# A minibinder against a DUF427 domain-containing protein

Target, a DUF427 domain-containing protein: MNTRRIEPQPGQESVWDYPRPPRLEDSPKHLQIVFNGVTLADTHRAKRVLETSHPPVYYIPPEDIQMEYLVVVTANQGSFCEWKGRAIYYSVVVGEKQAVNAAWSYPNPTPTFAGIKDYLAFYAHLMDACYVDGEQVQPQPGNFYGGWITQDIVGPFKGGAGTWGW

Starting binder: DLEEIRELIRIITIYTRILPEVIREYREAGGGWRAERLFYAIIDRIEDIIDLTKELIEKIKEALQ

The two are predicted to dock like this:
């Protein structure tokens, strides 16, 4: 038994029960993202990636995103992931407000992660609000990771102080 | 079970093989946002290797009993 694990209540998930290497699954939950007065994303067709110690990272199909507000960051290639390939990063620009490097996608994933090809994930801390089934998301601690925390997701979560070596 | 042990070794090997390339990219980035992302990617892979190696040790102990 992992000593970090907190026993989840019915309807909750422990991130310490998520696998390594990560698993991809469909999510029927209603996701919304708001930035500078615009509903940037609204979907029931997301996928999510689950990995030990991390809250879920949601990947939204571009058909459910107002893509005219996304600007590809062409000067940067994102970090490489052994399972998902190399990320492309996006800034979000709405009117005069922008969030630099706020989203990413994987145009060439491995076959195991083909289901998220070109889907976008967002850093919640760079949006005005993100919602899962109407609940406002708390961003994963630390500005590097893009997990979305809701009440049904039980930590402790990687990214906060003292989580090196997790 | 021998299959679990083989799979853990395979995953550890994949993570270990990637590290030199990511480290080279980190050095070439020369600082800034991209270098920070690469740094954390390196650390995350090392942390994963440590956890997987601990799991491998436990599976080997179980198999030898």

All structures and binding effects described here were predicted by computation, and none were measured.

## The aromatic loops and Glu82

The first variant, Arg37→Gln/Tyr40→Met in the binder's helix 2, left predicted affinity about level. Gln37 only grazed the target's Phe144, where arginine had packed, while Met40 kept Phe144 and traded the target's Trp164 for Tyr145. The starting binder remained the parent sequence, the best design so far.

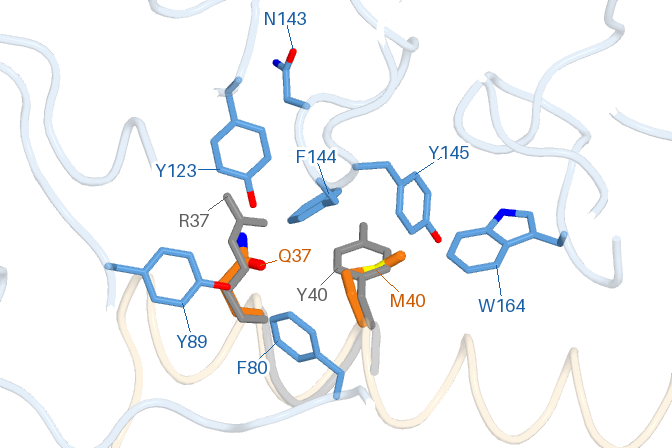
Arg37→Gln/Tyr40→Met near the target's Phe144, Tyr145 and Trp164, with old side chains gray, new ones orange and target residues blue. These views use one predicted model apiece and draw its polar contacts as dashes; the description keeps to bonds found in a majority of the models.

With Tyr15→Ser, in helix 1, predicted affinity fell. Tyrosine had rested against the target's Glu82 and Trp83 and hydrogen-bonded to the latter. The variant could not be placed reliably, but serine was probably too small to cover that loop.

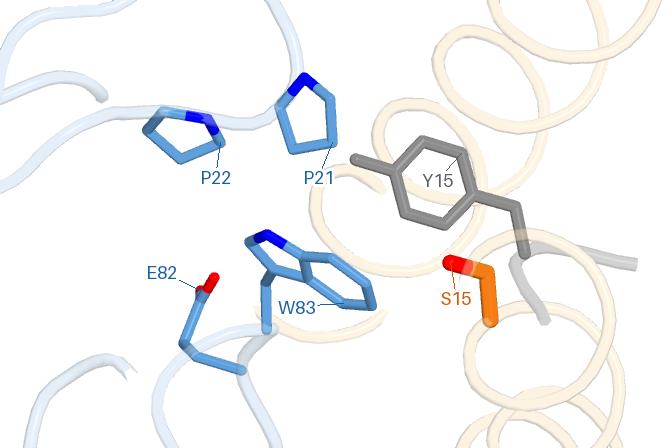
Tyr15→Ser beside the target's Pro21, Glu82 and Trp83.

Tyr15→His also lowered predicted affinity and left the binding geometry uncertain. Histidine offers both a ring and hydrogen bonding, so the site may have needed tyrosine's longer reach or larger nonpolar face.

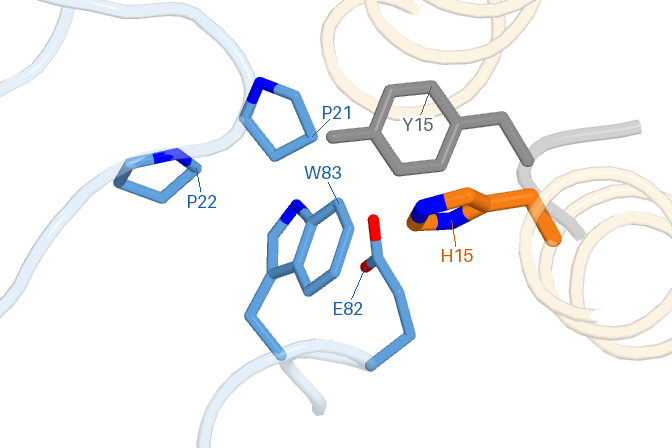
Tyr15→His beside the target's Pro21, Glu82 and Trp83.

Arg37→Trp, in helix 2, reduced predicted affinity. No dependable model showed what became of the contact with the target's Phe144, though a rigid indole may have fitted less easily than a flexible chain.

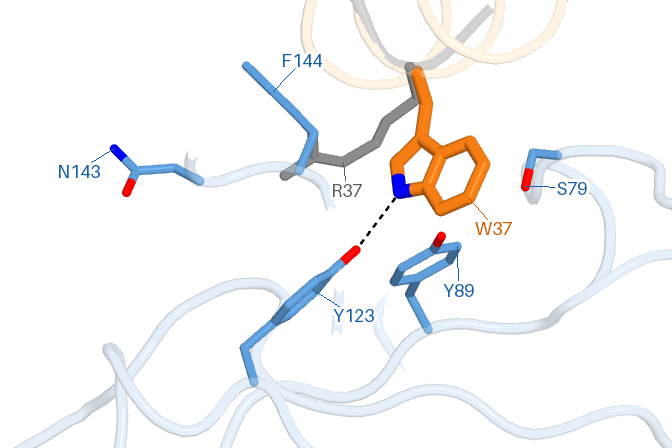
Arg37→Trp near the target's Tyr89, Tyr123 and Phe144.

For Tyr40→Arg/Arg45→Leu, predicted affinity dropped. Tyr40 had lain against the target's Phe144 and Trp164, and Arg45 had formed a salt bridge with its Glu82. Losing either the aromatic packing or the charge pair could have been responsible, but the new contacts were unresolved.

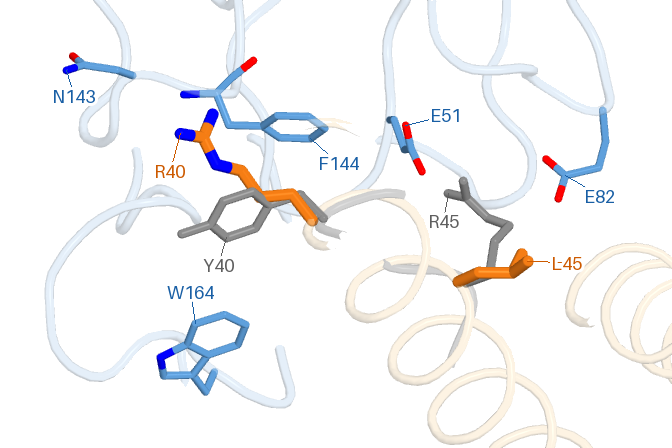
Tyr40→Arg/Arg45→Leu overlaid on the parent sequence's pose, with the target's Glu82, Phe144 and Trp164.

Asp44→Asn/Arg45→Leu likewise brought predicted affinity down, with no trustworthy placement. It removed the helix 2 charges that had paired with the target's Lys158 and Glu82. Both leucine variants carried a second substitution, so neither isolated the role of Arg45.

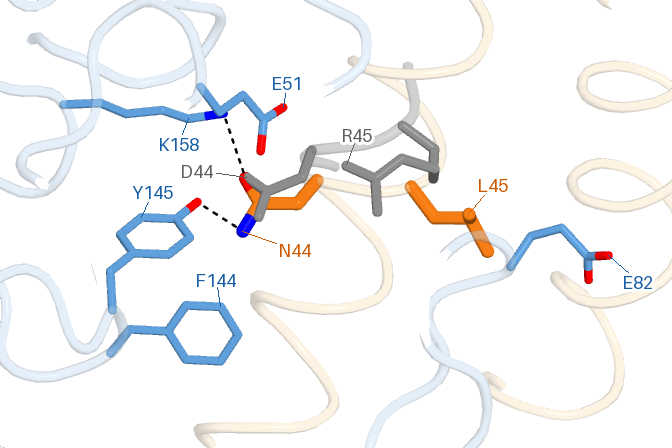
Asp44→Asn/Arg45→Leu near the target's Glu82, Tyr145 and Lys158.

After Ala41→Tyr, in helix 2, predicted affinity was essentially unchanged. Alanine had made no consistent contact, whereas tyrosine touched the target's Cys81 and hydrogen-bonded to the backbone and side chain of its Glu82. Those bonds may only have repaid the cost of displacing water, and the substitution was not kept.

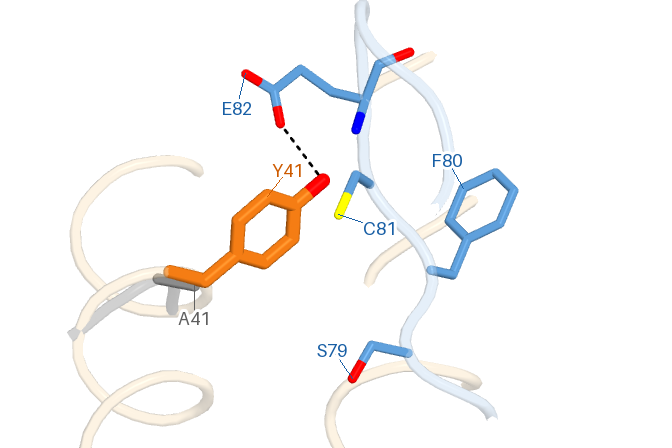
Ala41→Tyr beside the target's Cys81 and Glu82.

Phe39→Leu/Asp44→Pro lowered predicted affinity. Phe39 had merely brushed the target's Trp164, but Asp44 had hydrogen-bonded to its Tyr145 and paired with its Lys158. Proline can do neither and tends to distort helices, making it the likelier cause, although no reliable complex emerged to support this.

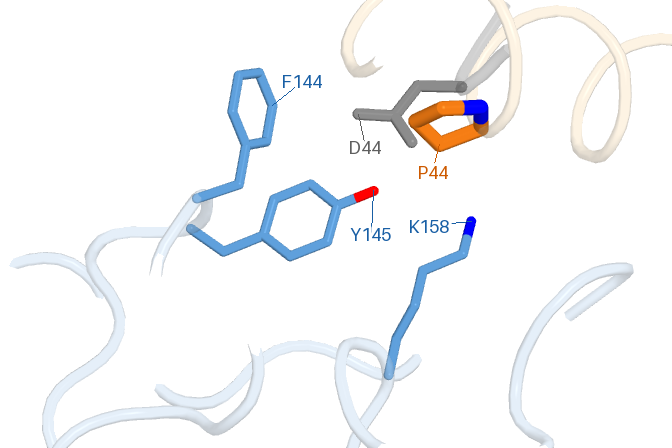
Asp44→Pro near the target's Phe144, Tyr145 and Lys158.

## Around the target's Arg86, Lys158 and Arg20

With Glu25→Trp/Trp33→Pro, predicted affinity fell. Glu25 in helix 1 had formed a salt bridge with the target's Arg86, and Trp33 in helix 2 had leaned on its Tyr89 and Asn101. The variant's position was uncertain, and the missing charge, the missing ring or both could have mattered.

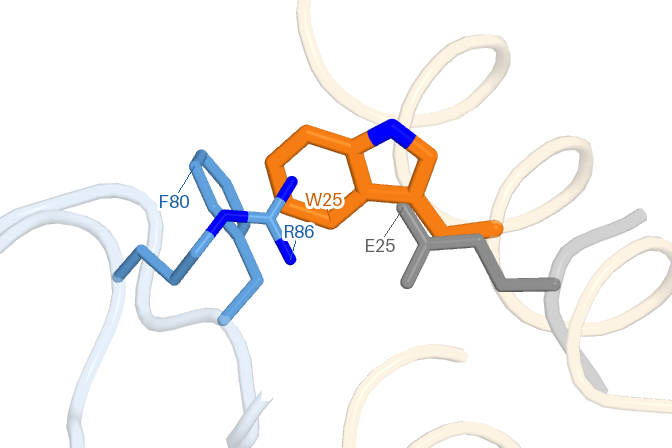
Glu25→Trp beside the target's Phe80 and Arg86.

Glu47→Asp, in helix 2, raised predicted affinity sharply. Aspartate, one methylene shorter, kept the salt bridge to the target's Lys158, along with the packing and backbone hydrogen bond at its Gly165. Elsewhere, the binder's Tyr15 lost its hydrogen bond to the target's Trp83 and settled against Arg20 and Pro21.

The unchanged local contacts did not explain so large a gain. Perhaps the shorter chain gave up less flexibility on binding, or let the helices seat differently. This variant became the parent sequence.

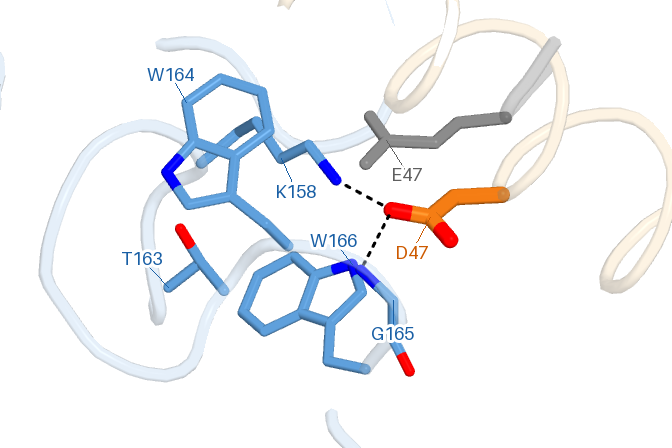
Glu47→Asp beside the target's Lys158, Gly165 and Trp166.

Val22→Lys/Asp47→Tyr sent predicted affinity down. In helix 1, where valine had lacked a steady partner, Lys22 paired with the target's Glu82 and hydrogen-bonded to the backbone of its Phe80. Tyr47 lay against the target's Trp164 and Gly165 but gave up the Lys158 salt bridge and the Gly165 hydrogen bond, while the binder's Tyr15 returned to its starting contacts. Losing the carboxylate plausibly outweighed the lysine's new interactions.

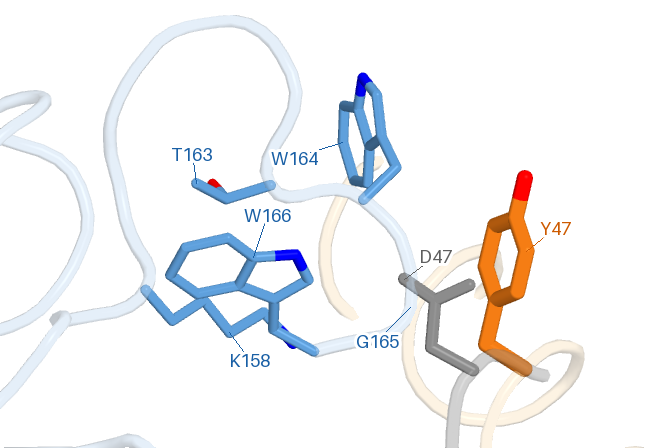
Asp47→Tyr beside the target's Lys158, Trp164 and Gly165.

With Glu36→Leu/Leu52→Phe, both in helix 2, predicted affinity fell steeply. Glu36 had contacted the target's Phe144, and Leu52 its Arg20. Phenylalanine may have crowded that arginine, but without a credible bound structure the cause remained open.

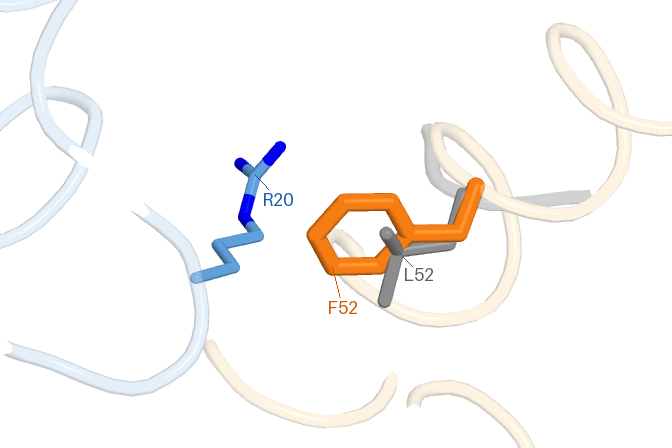
Leu52→Phe overlaid on the parent sequence's pose, beside the target's Arg20.

## The surface from Phe80 to Phe144

Glu21→Ile/Arg37→Lys increased predicted affinity. In helix 1, Ile21 packed against the target's Phe80, which glutamate had scarcely reached, and a nonpolar side chain generally suits such a ring. Lys37 hydrogen-bonded to the target's Tyr123 and Phe144 backbone, replacing arginine's Asn143 backbone bond and Phe144 packing. The binder's Val22 also met the target's Glu82. Neither substitution could be credited alone, and both entered the parent sequence.

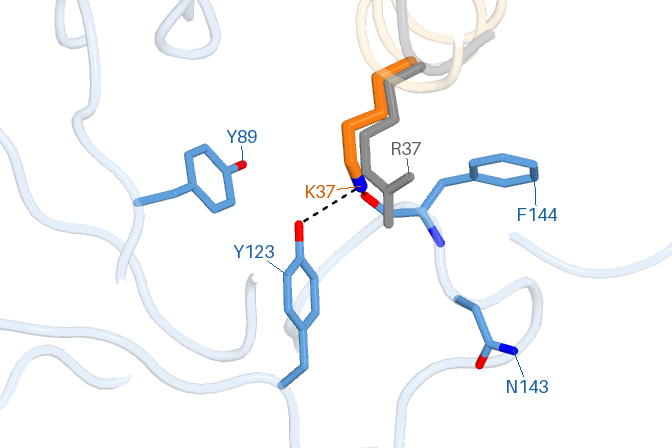
Arg37→Lys near the target's Tyr123, Asn143 and Phe144.

Glu25→Asp caused a large fall in predicted affinity. The salt bridge to the target's Arg86 survived, but packing against its Phe80 disappeared. The binder's Val22 also left the target's Glu82, and the binder's Arg24 came close to the like-charged Arg86. Glutamate's extra methylene apparently let it serve both ring and charge, so the shortening that had helped at position 47 was costly here.

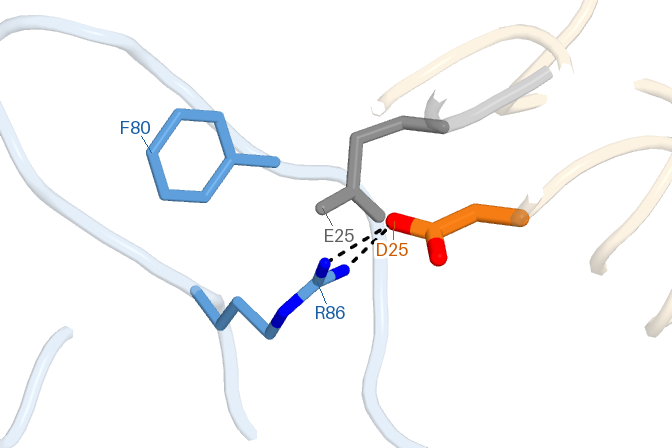
Glu25→Asp beside the target's Phe80 and Arg86.

For Lys37→Ala/Leu38→Phe, predicted affinity declined. Ala37 touched the target's Phe144 but could not make lysine's hydrogen bonds, while Phe38 met the target's Phe80 as leucine had. The lost bonds offered one explanation, although the added bulk at position 38 could also have contributed.

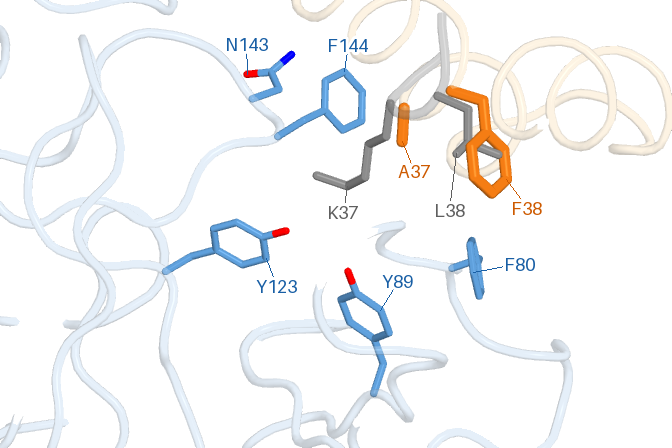
Lys37→Ala/Leu38→Phe near the target's Phe80, Tyr123 and Phe144.

With Ile18→Val/Arg34→Phe, predicted affinity rose. Val18 in helix 1 preserved isoleucine's contacts with the target's Glu82 and Trp83. In helix 2, Arg34 had touched and hydrogen-bonded to the target's Gln77, whereas Phe34 lay across its Gly78, Ser79 and Tyr89. The binder's Trp33 gained packing against the target's Tyr123 and Phe144, and the binder's Lys37 exchanged its hydrogen bonds for Phe144 packing, suggesting that those bonds were replaceable. Broader aromatic contact may have driven the gain, though neither substitution was tested alone. Both were kept.

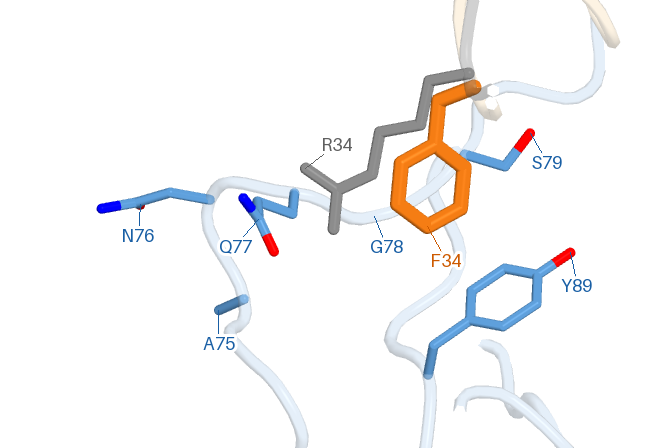
Arg34→Phe beside the target's Gln77, Gly78, Ser79 and Tyr89.

## The whole interface

The best design combined Ile18→Val/Glu21→Ile/Arg34→Phe/Arg37→Lys/Glu47→Asp. Its interface was confidently modelled, and its predicted affinity stood far above that of the starting binder.

Final binder: DLEEIRELIRIITIYTRVLPIVIREYREAGGGWFAEKLFYAIIDRIDDIIDLTKELIEKIKEALQ

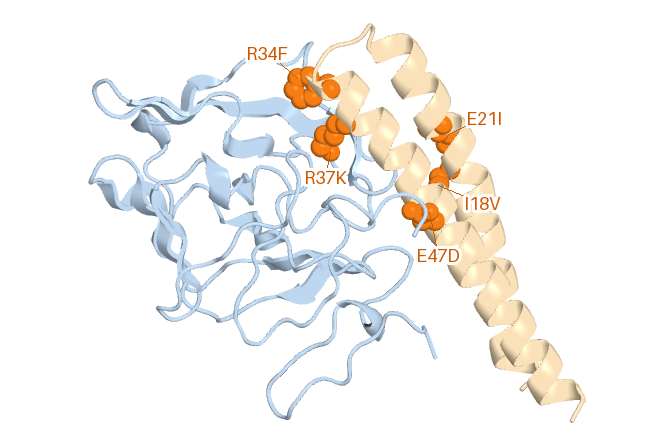
The final complex, with the target pale blue, the binder pale orange and side chains that differ from the start as orange spheres.

The predictions favored a binder that covered the target's exposed rings with aromatic and aliphatic side chains. On helix 1, that meant Ile14, Tyr15 and Val18 against the target's Trp83, and Ile21 against its Phe80. On helix 2, it meant Trp33 and Phe34 at the target's Tyr89, a flexible chain such as Lys37 at its Phe144, and Tyr40 spanning its Phe144 and Trp164.

They also favored complementary charges of suitable length: a long acid at binder position 25 for the target's Arg86, and short acids at 44 and 47 for its Lys158. The binder's Arg45 paired with the target's Glu51 and Glu82, while the binder's Asp48 and Asp51, never varied, paired with the target's Arg20.

The predictions argued against serine or histidine at binder position 15, aspartate at 25 and tryptophan at 37. Paired substitutions suggested, less directly, avoiding proline in helix 2, the loss of existing salt bridges, and Leu36 together with Phe52.